Designing a minibinder for a bacterial DUF2058 domain-containing protein

Target, a DUF2058 domain-containing protein (possibly one domain of it): MGNPFQDQLLKAGLVNKKQANKVKREKHLNRKQKKEDSSVQISSRAREEQAAQAERNRELNRKHAAEKLQREQKAQVKQLIEQNKLDRDDSGDPYHFVVQSKIERIFVSEEMTEQLSRGQLAIVKSGDGYEVVPAKVAQQIMSRDKNSVIAFHGSF

Starting binder, a helical design of 66 residues: SEELERVLKRLKREVAERRGKISSQARNLFRAIKQLFRQNEEGMTEEVREELREYIEELERLLRRA

The site centres on the target's strand residues Asp93, Pro94, Tyr95, His96, Phe97, Val98, Lys102 and Ile103, together with Ser101 in a loop and Thr113 and Glu114 in a helix. The structures and binding effects described here come from prediction, so they are plausible estimates rather than measurements.

Each mutant is made from the parent, meaning the best design so far, and compared with it. All replacements are in the binder. The first parent is the starting design, which cannot be placed on the target with confidence.

S24D and L29Y, both in the binder's second helix, together leave predicted affinity about the same. The parent has no reliable contacts for comparison, but in the mutant Tyr29 rests against target His96, and Asp24 lies near target Glu114. A favorable ring contact may be offset by repulsion between the acids, although the pair does not separate these effects. Neither replacement is kept.

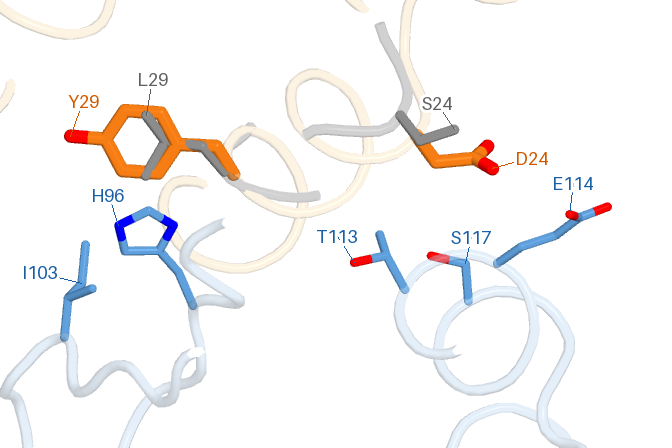
S24D and L29Y near target His96, Ile103 and Glu114, with old side chains in gray, new ones in orange and target residues in blue, as in all the close-ups. Throughout, dashed lines are the polar contacts of just the one model drawn; the text goes by what most predictions agree on, which may be fewer bonds.

A32F, further along the second helix, gives a predicted loss. A methyl group becomes a large aromatic ring, and the binder's position remains uncertain. The ring may need more room than this position offers, but there are no dependable contacts to confirm that. The parent keeps Ala32.

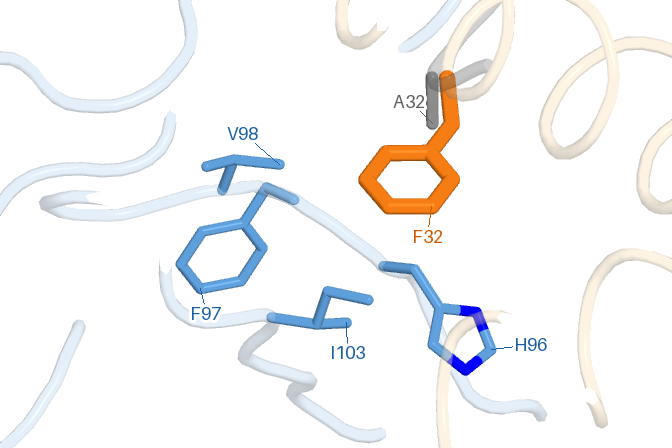
A32F with target His96, Phe97, Val98 and Ile103, the old binder laid onto the new pose.

With A32R, predicted affinity is lower. Arginine is long, flexible and positively charged, and it too leaves the docking unresolved. Since two chemically different large side chains both fare worse than alanine, size is a possible common cause. The replacement is dropped.

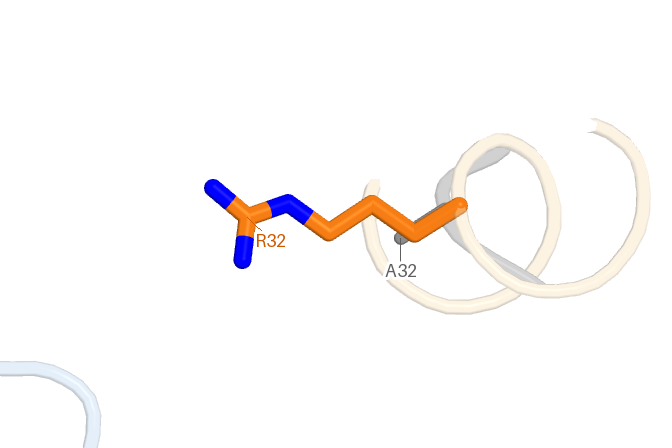
A32R, with the old binder laid onto the new pose and no target residue close enough to draw.

A32G is expected to hurt binding. Again no trustworthy complex emerges, and bulk cannot be the reason this time, because glycine removes the methyl group and makes the backbone more flexible. Taken together, the substitutions suggest that position 32 suits a small side chain that also supports a helix. Alanine stays.

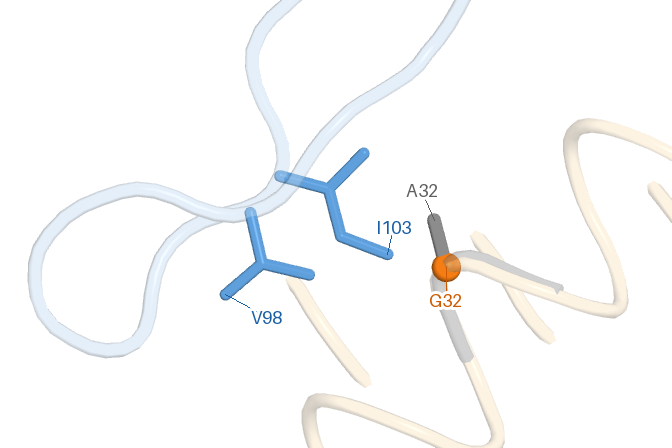
A32G with target Val98 and Ile103, the old binder laid onto the new pose.

Q25N, near the beginning of the second helix, makes little difference to predicted affinity. The side chain keeps its amide and becomes one carbon shorter. How the binder sits on the target is as unclear as before, and the parent is unchanged.

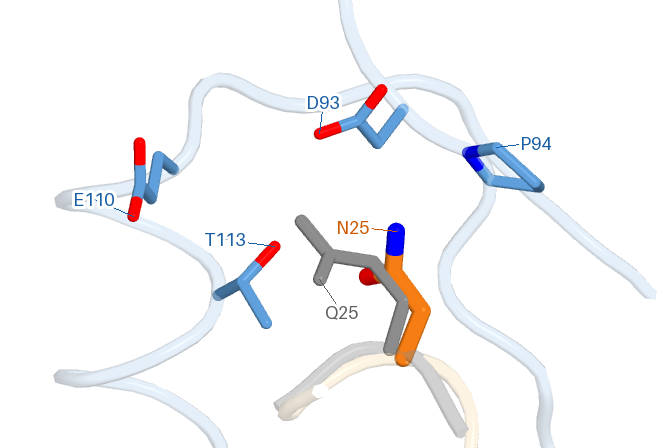
Q25N with target Asp93, Pro94, Glu110 and Thr113.

For I33L, also in the second helix, the prediction is essentially neutral. Leucine has the size and hydrophobic character of isoleucine but branches further from the backbone. Leu33 makes no consistent contact with the target, which may be why this conservative swap matters so little. Ile33 is retained.

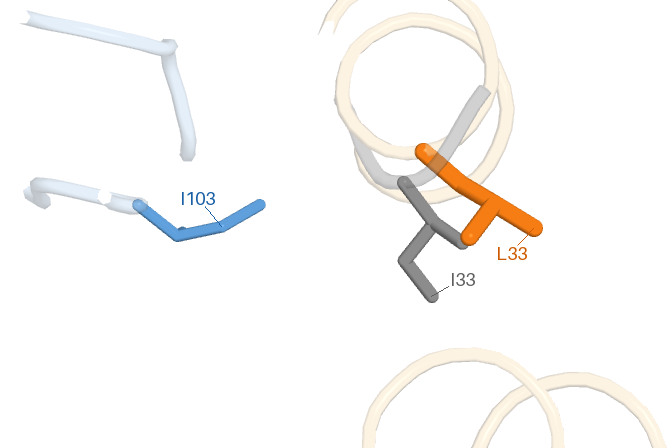
I33L with target Ile103.

K9A leaves predicted affinity roughly where it was. It removes a long, positively charged side chain from the first helix, and the binder still lacks a well-defined position. Nothing here suggests that binding depends on this lysine, but the replacement offers no advantage and is not adopted.

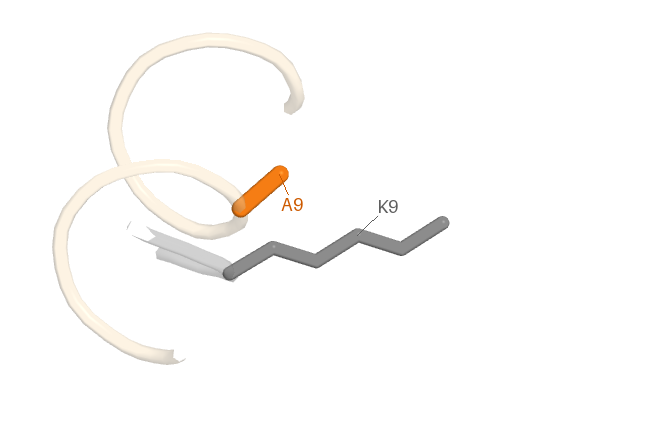
K9A, with no target residue close enough to draw.

When E3R is combined with N28L, predicted affinity falls. The former reverses a charge near the start of the first helix, and the latter exchanges a hydrogen-bonding amide in the second helix for a hydrocarbon side chain. Neither parent nor mutant docks convincingly, so contacts do not explain the loss, and either replacement could be responsible. Both are discarded.

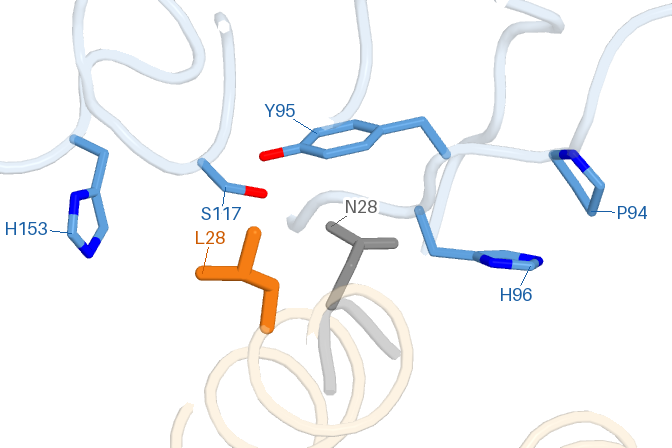
N28L with target Pro94, Tyr95, His96, Ser117 and His153.

L29I brings no appreciable change in predicted affinity. Position 29 stays hydrophobic, with its branch moved closer to the backbone, and the placement of the binder stays in doubt. The parent keeps its leucine.

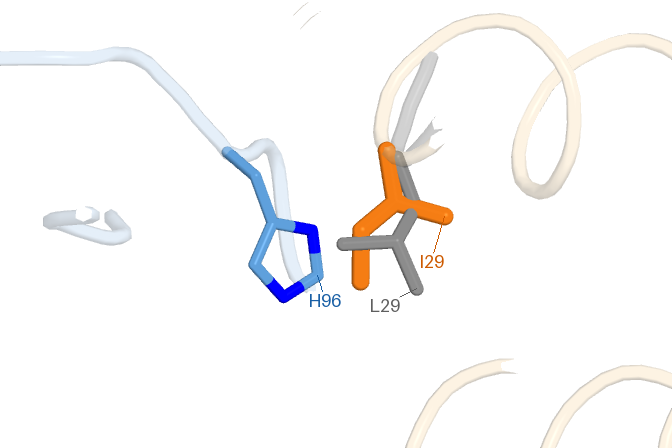
L29I with target His96.

Predicted affinity is about level after Q25E. Where the glutamine had no reliable position, Glu25 lies against target Pro94, with its negative charge close to that of target Asp93. As with Asp24 earlier, an acid ends up beside another acid, and the repulsion may cancel whatever the packing adds. This replacement is not carried forward.

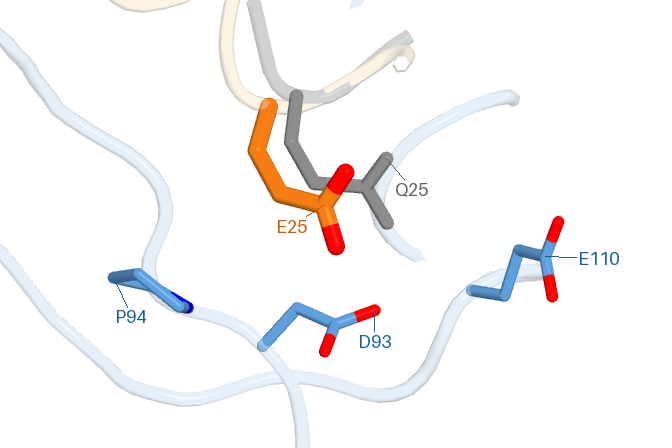
Q25E with target Asp93, Pro94 and Glu110.

The pair N28G and L36F, both in the second helix, produces a predicted loss. Glycine removes the amide at position 28 and may loosen the helix, while phenylalanine puts a wider, stiffer side chain at position 36. The docking remains uncertain and gives no way to divide the loss between them. The parent stays as it is.

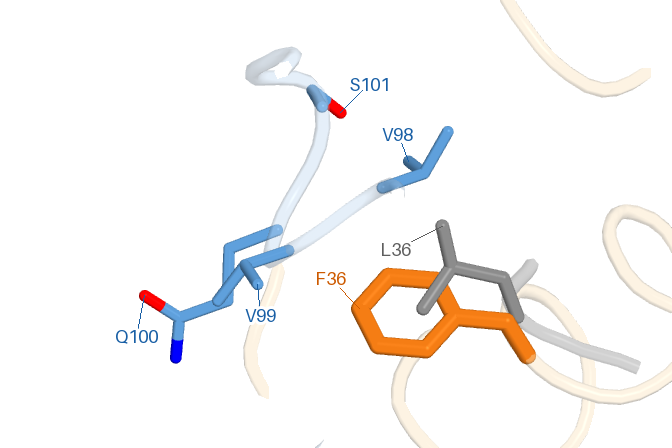
L36F with target Val98, Val99, Gln100 and Ser101, the old binder laid onto the new pose.

E3I together with N28Q is expected to hurt. One replacement trades an acid for a hydrophobic residue, and the other lengthens an amide side chain by one carbon, with no reliable contacts to interpret. Every mutant that alters Asn28 has now fared worse, which hints that it matters, but each also carries a second replacement. Neither change is kept.

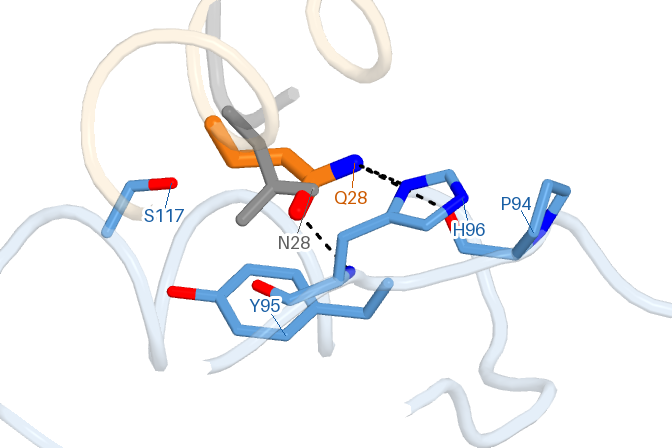
N28Q with target Pro94, Tyr95, His96 and Ser117.

With Q25P, predicted affinity rises. The binder now takes a defined position, with Pro25 against target Asp93 and Pro94, and binder Leu29 against target His96 and Ile103. Proline disrupts the middle of a helix but is often well suited to its first turn, where this residue sits. Unlike glutamine, asparagine or glutamate, it restrains the backbone and offers a compact, nonpolar ring. It may therefore steady the start of the helix while touching the target without the charge conflict of Glu25. The Q25P mutant becomes the parent.

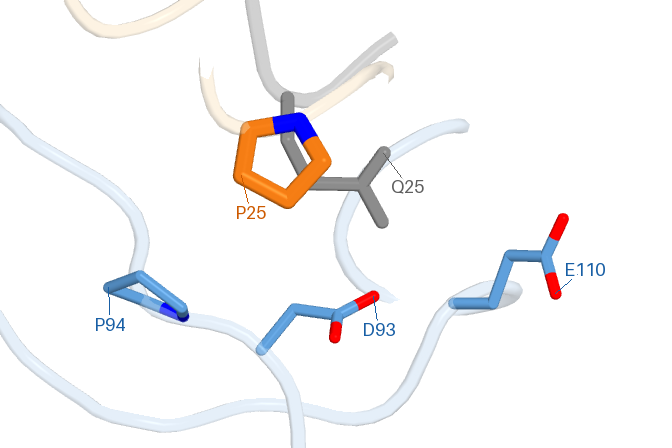
Q25P with target Asp93, Pro94 and Glu110.

L29F, made on this new parent, lowers predicted affinity. Leu29 was nestled against target His96 and Ile103, whereas with Phe29 the binder no longer has a dependable position. The flat ring may fit this arrangement less well than leucine does. That is not a general ban on aromatics, since Tyr29 reached His96 in a neutral double mutant, though it was compared with a parent that had no defined fit to lose. Leu29 stays.

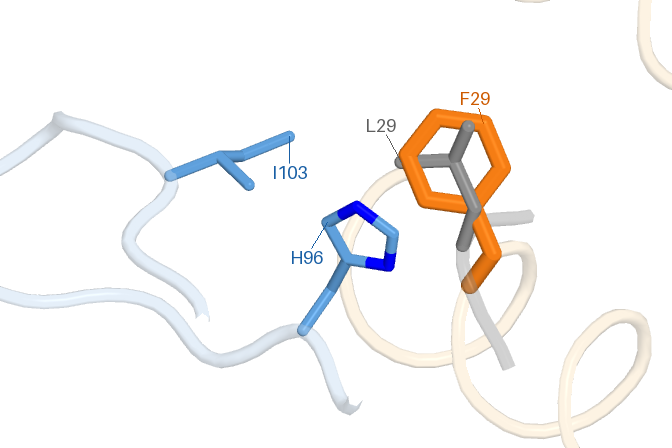
L29F with target His96 and Ile103.

E14M, in the first helix, gives a large predicted gain. Neither the old glutamate nor the new methionine touches the target consistently, so direct contacts do not explain it. Methionine is uncharged, hydrophobic and comfortable in a helix, and it might improve packing within the binder, but that is conjecture. Met14 joins Pro25 in the parent.

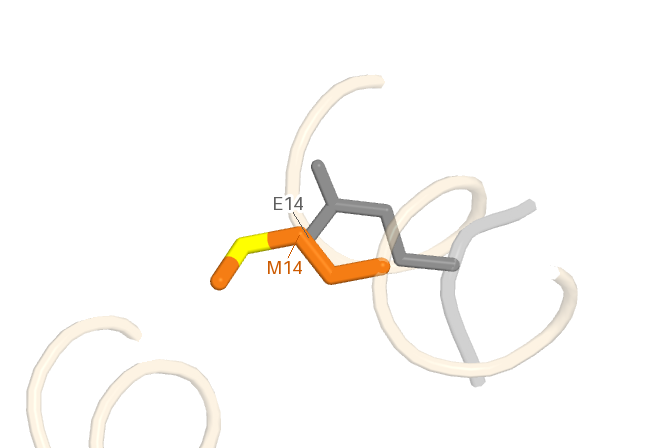
E14M, with no target residue close enough to draw.

After E3D, predicted affinity is lower. In the parent, Glu3 lies along target Lys102 and forms a hydrogen bond to the backbone of target Ile103. Asp3 has the same charge but holds neither contact, probably because it is one carbon shorter. The binder also shifts, so that Pro25 leaves target Pro94, and Leu29 and Ala32 both leave target Ile103. A small change at one anchor thus appears to disturb packing on another helix. Glu3 is retained.

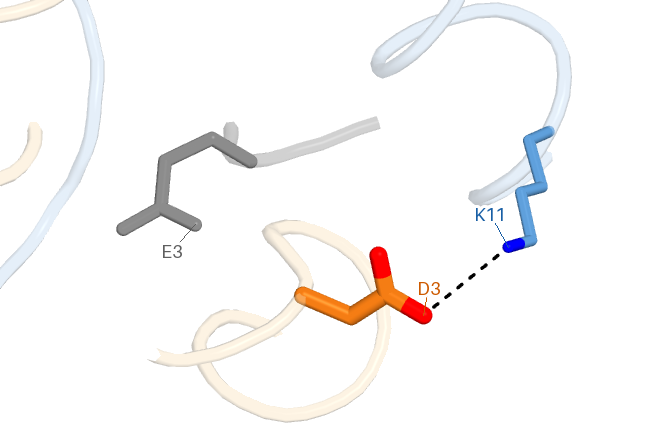
E3D with target Lys11, the old binder laid onto the new pose.

V7G in the first helix and T45M in the loop after the second helix together yield a predicted gain. Val7 had rested on target Ile103, while Gly7 has no lasting contact, and position 45 has none before or after. The informative changes are elsewhere. Binder Glu3 gives up target Lys102 and the Ile103 backbone, and Glu51 in the third helix takes over both interactions. Binder Tyr55 comes to rest on target His96, and binder Arg10 is no longer close to the like charge of target Arg105. The third helix in effect takes the place of the first, which may account for the gain, although neither replacement can be credited alone. Both enter the parent.

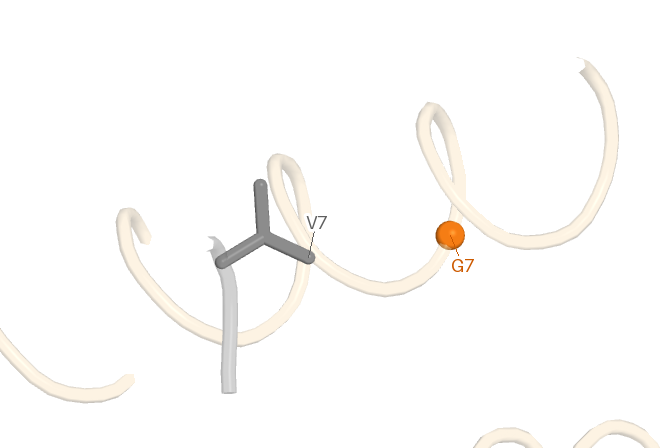
V7G, with the old binder laid onto the new pose and no target residue close enough to draw.

Combining I22A with N40Q makes predicted affinity fall. Position 22, in the loop before the second helix, has no regular target contact as either residue. At the far end of that helix, Gln40 keeps the hydrogen bond that Asn40 makes to target Ser101. The contacts therefore leave the loss unexplained, though a smaller residue at 22 could weaken the binder's own packing, or the longer amide could fit less comfortably. Both replacements are dropped.

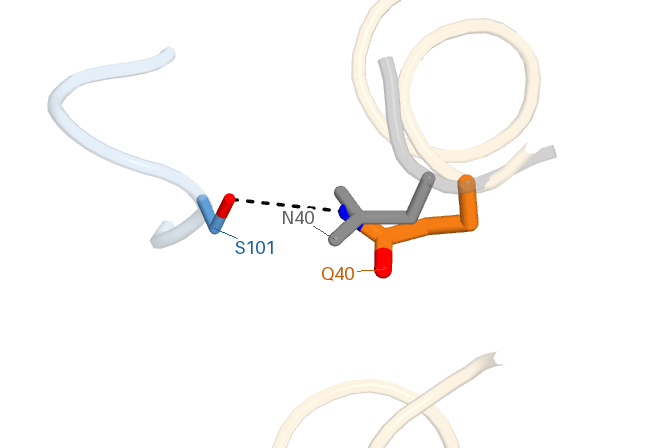
N40Q with target Ser101.

The best design overall carries V7G, E14M, Q25P and T45M. Its predicted affinity is far higher than that of the starting design, and its interface is modelled with confidence.

Final binder: SEELERGLKRLKRMVAERRGKISSPARNLFRAIKQLFRQNEEGMMEEVREELREYIEELERLLRRA

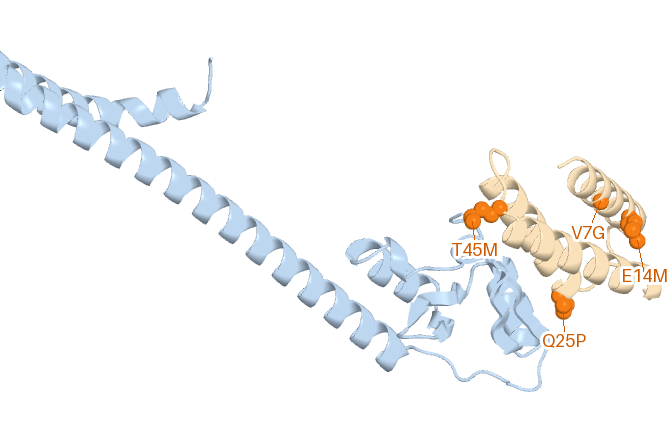
The whole final complex, with the target in pale blue, the binder in pale orange and the side chains that differ from the start as orange spheres.

On this target, the predictions favor a helix laid along the strands, with nonpolar packing in the middle and hydrogen bonds toward either end. At the start of the binder's second helix, Ser24 hydrogen-bonds to target Glu114 and Pro25 rests on Asp93. Binder Asn28 lies against Tyr95 and hydrogen-bonds both to it and to the backbone of His96. In the middle, binder Leu29 covers His96, Ala32 fits against His96 and Ile103, Gln35 touches Val98, and Leu36 spans Val98, Ser101 and Ile103. Binder Asn40 closes the row with a hydrogen bond to Ser101. From the third helix, Tyr55 adds an aromatic ring against target His96 and Ile103, and Glu51 reaches Lys102 and the Ile103 backbone.

The best-supported preferences in the binder are proline at 25, leucine over phenylalanine at 29, alanine at 32, and methionine over glutamate at 14, away from the interface. Glutamate also appears to have the reach needed for the Ile103 backbone, judging from E3D in the earlier arrangement. Keeping short amides at 28 and 40 and leucine at 36 is consistent with the predictions, as is the pair Gly7 and Met45, but these positions are tested only in double mutants. The predictions argue against bulky residues or glycine at 32 and against shortening an acid that anchors to the target's backbone, and they show no benefit from acids at 24 or 25, beside target Glu114 and Asp93.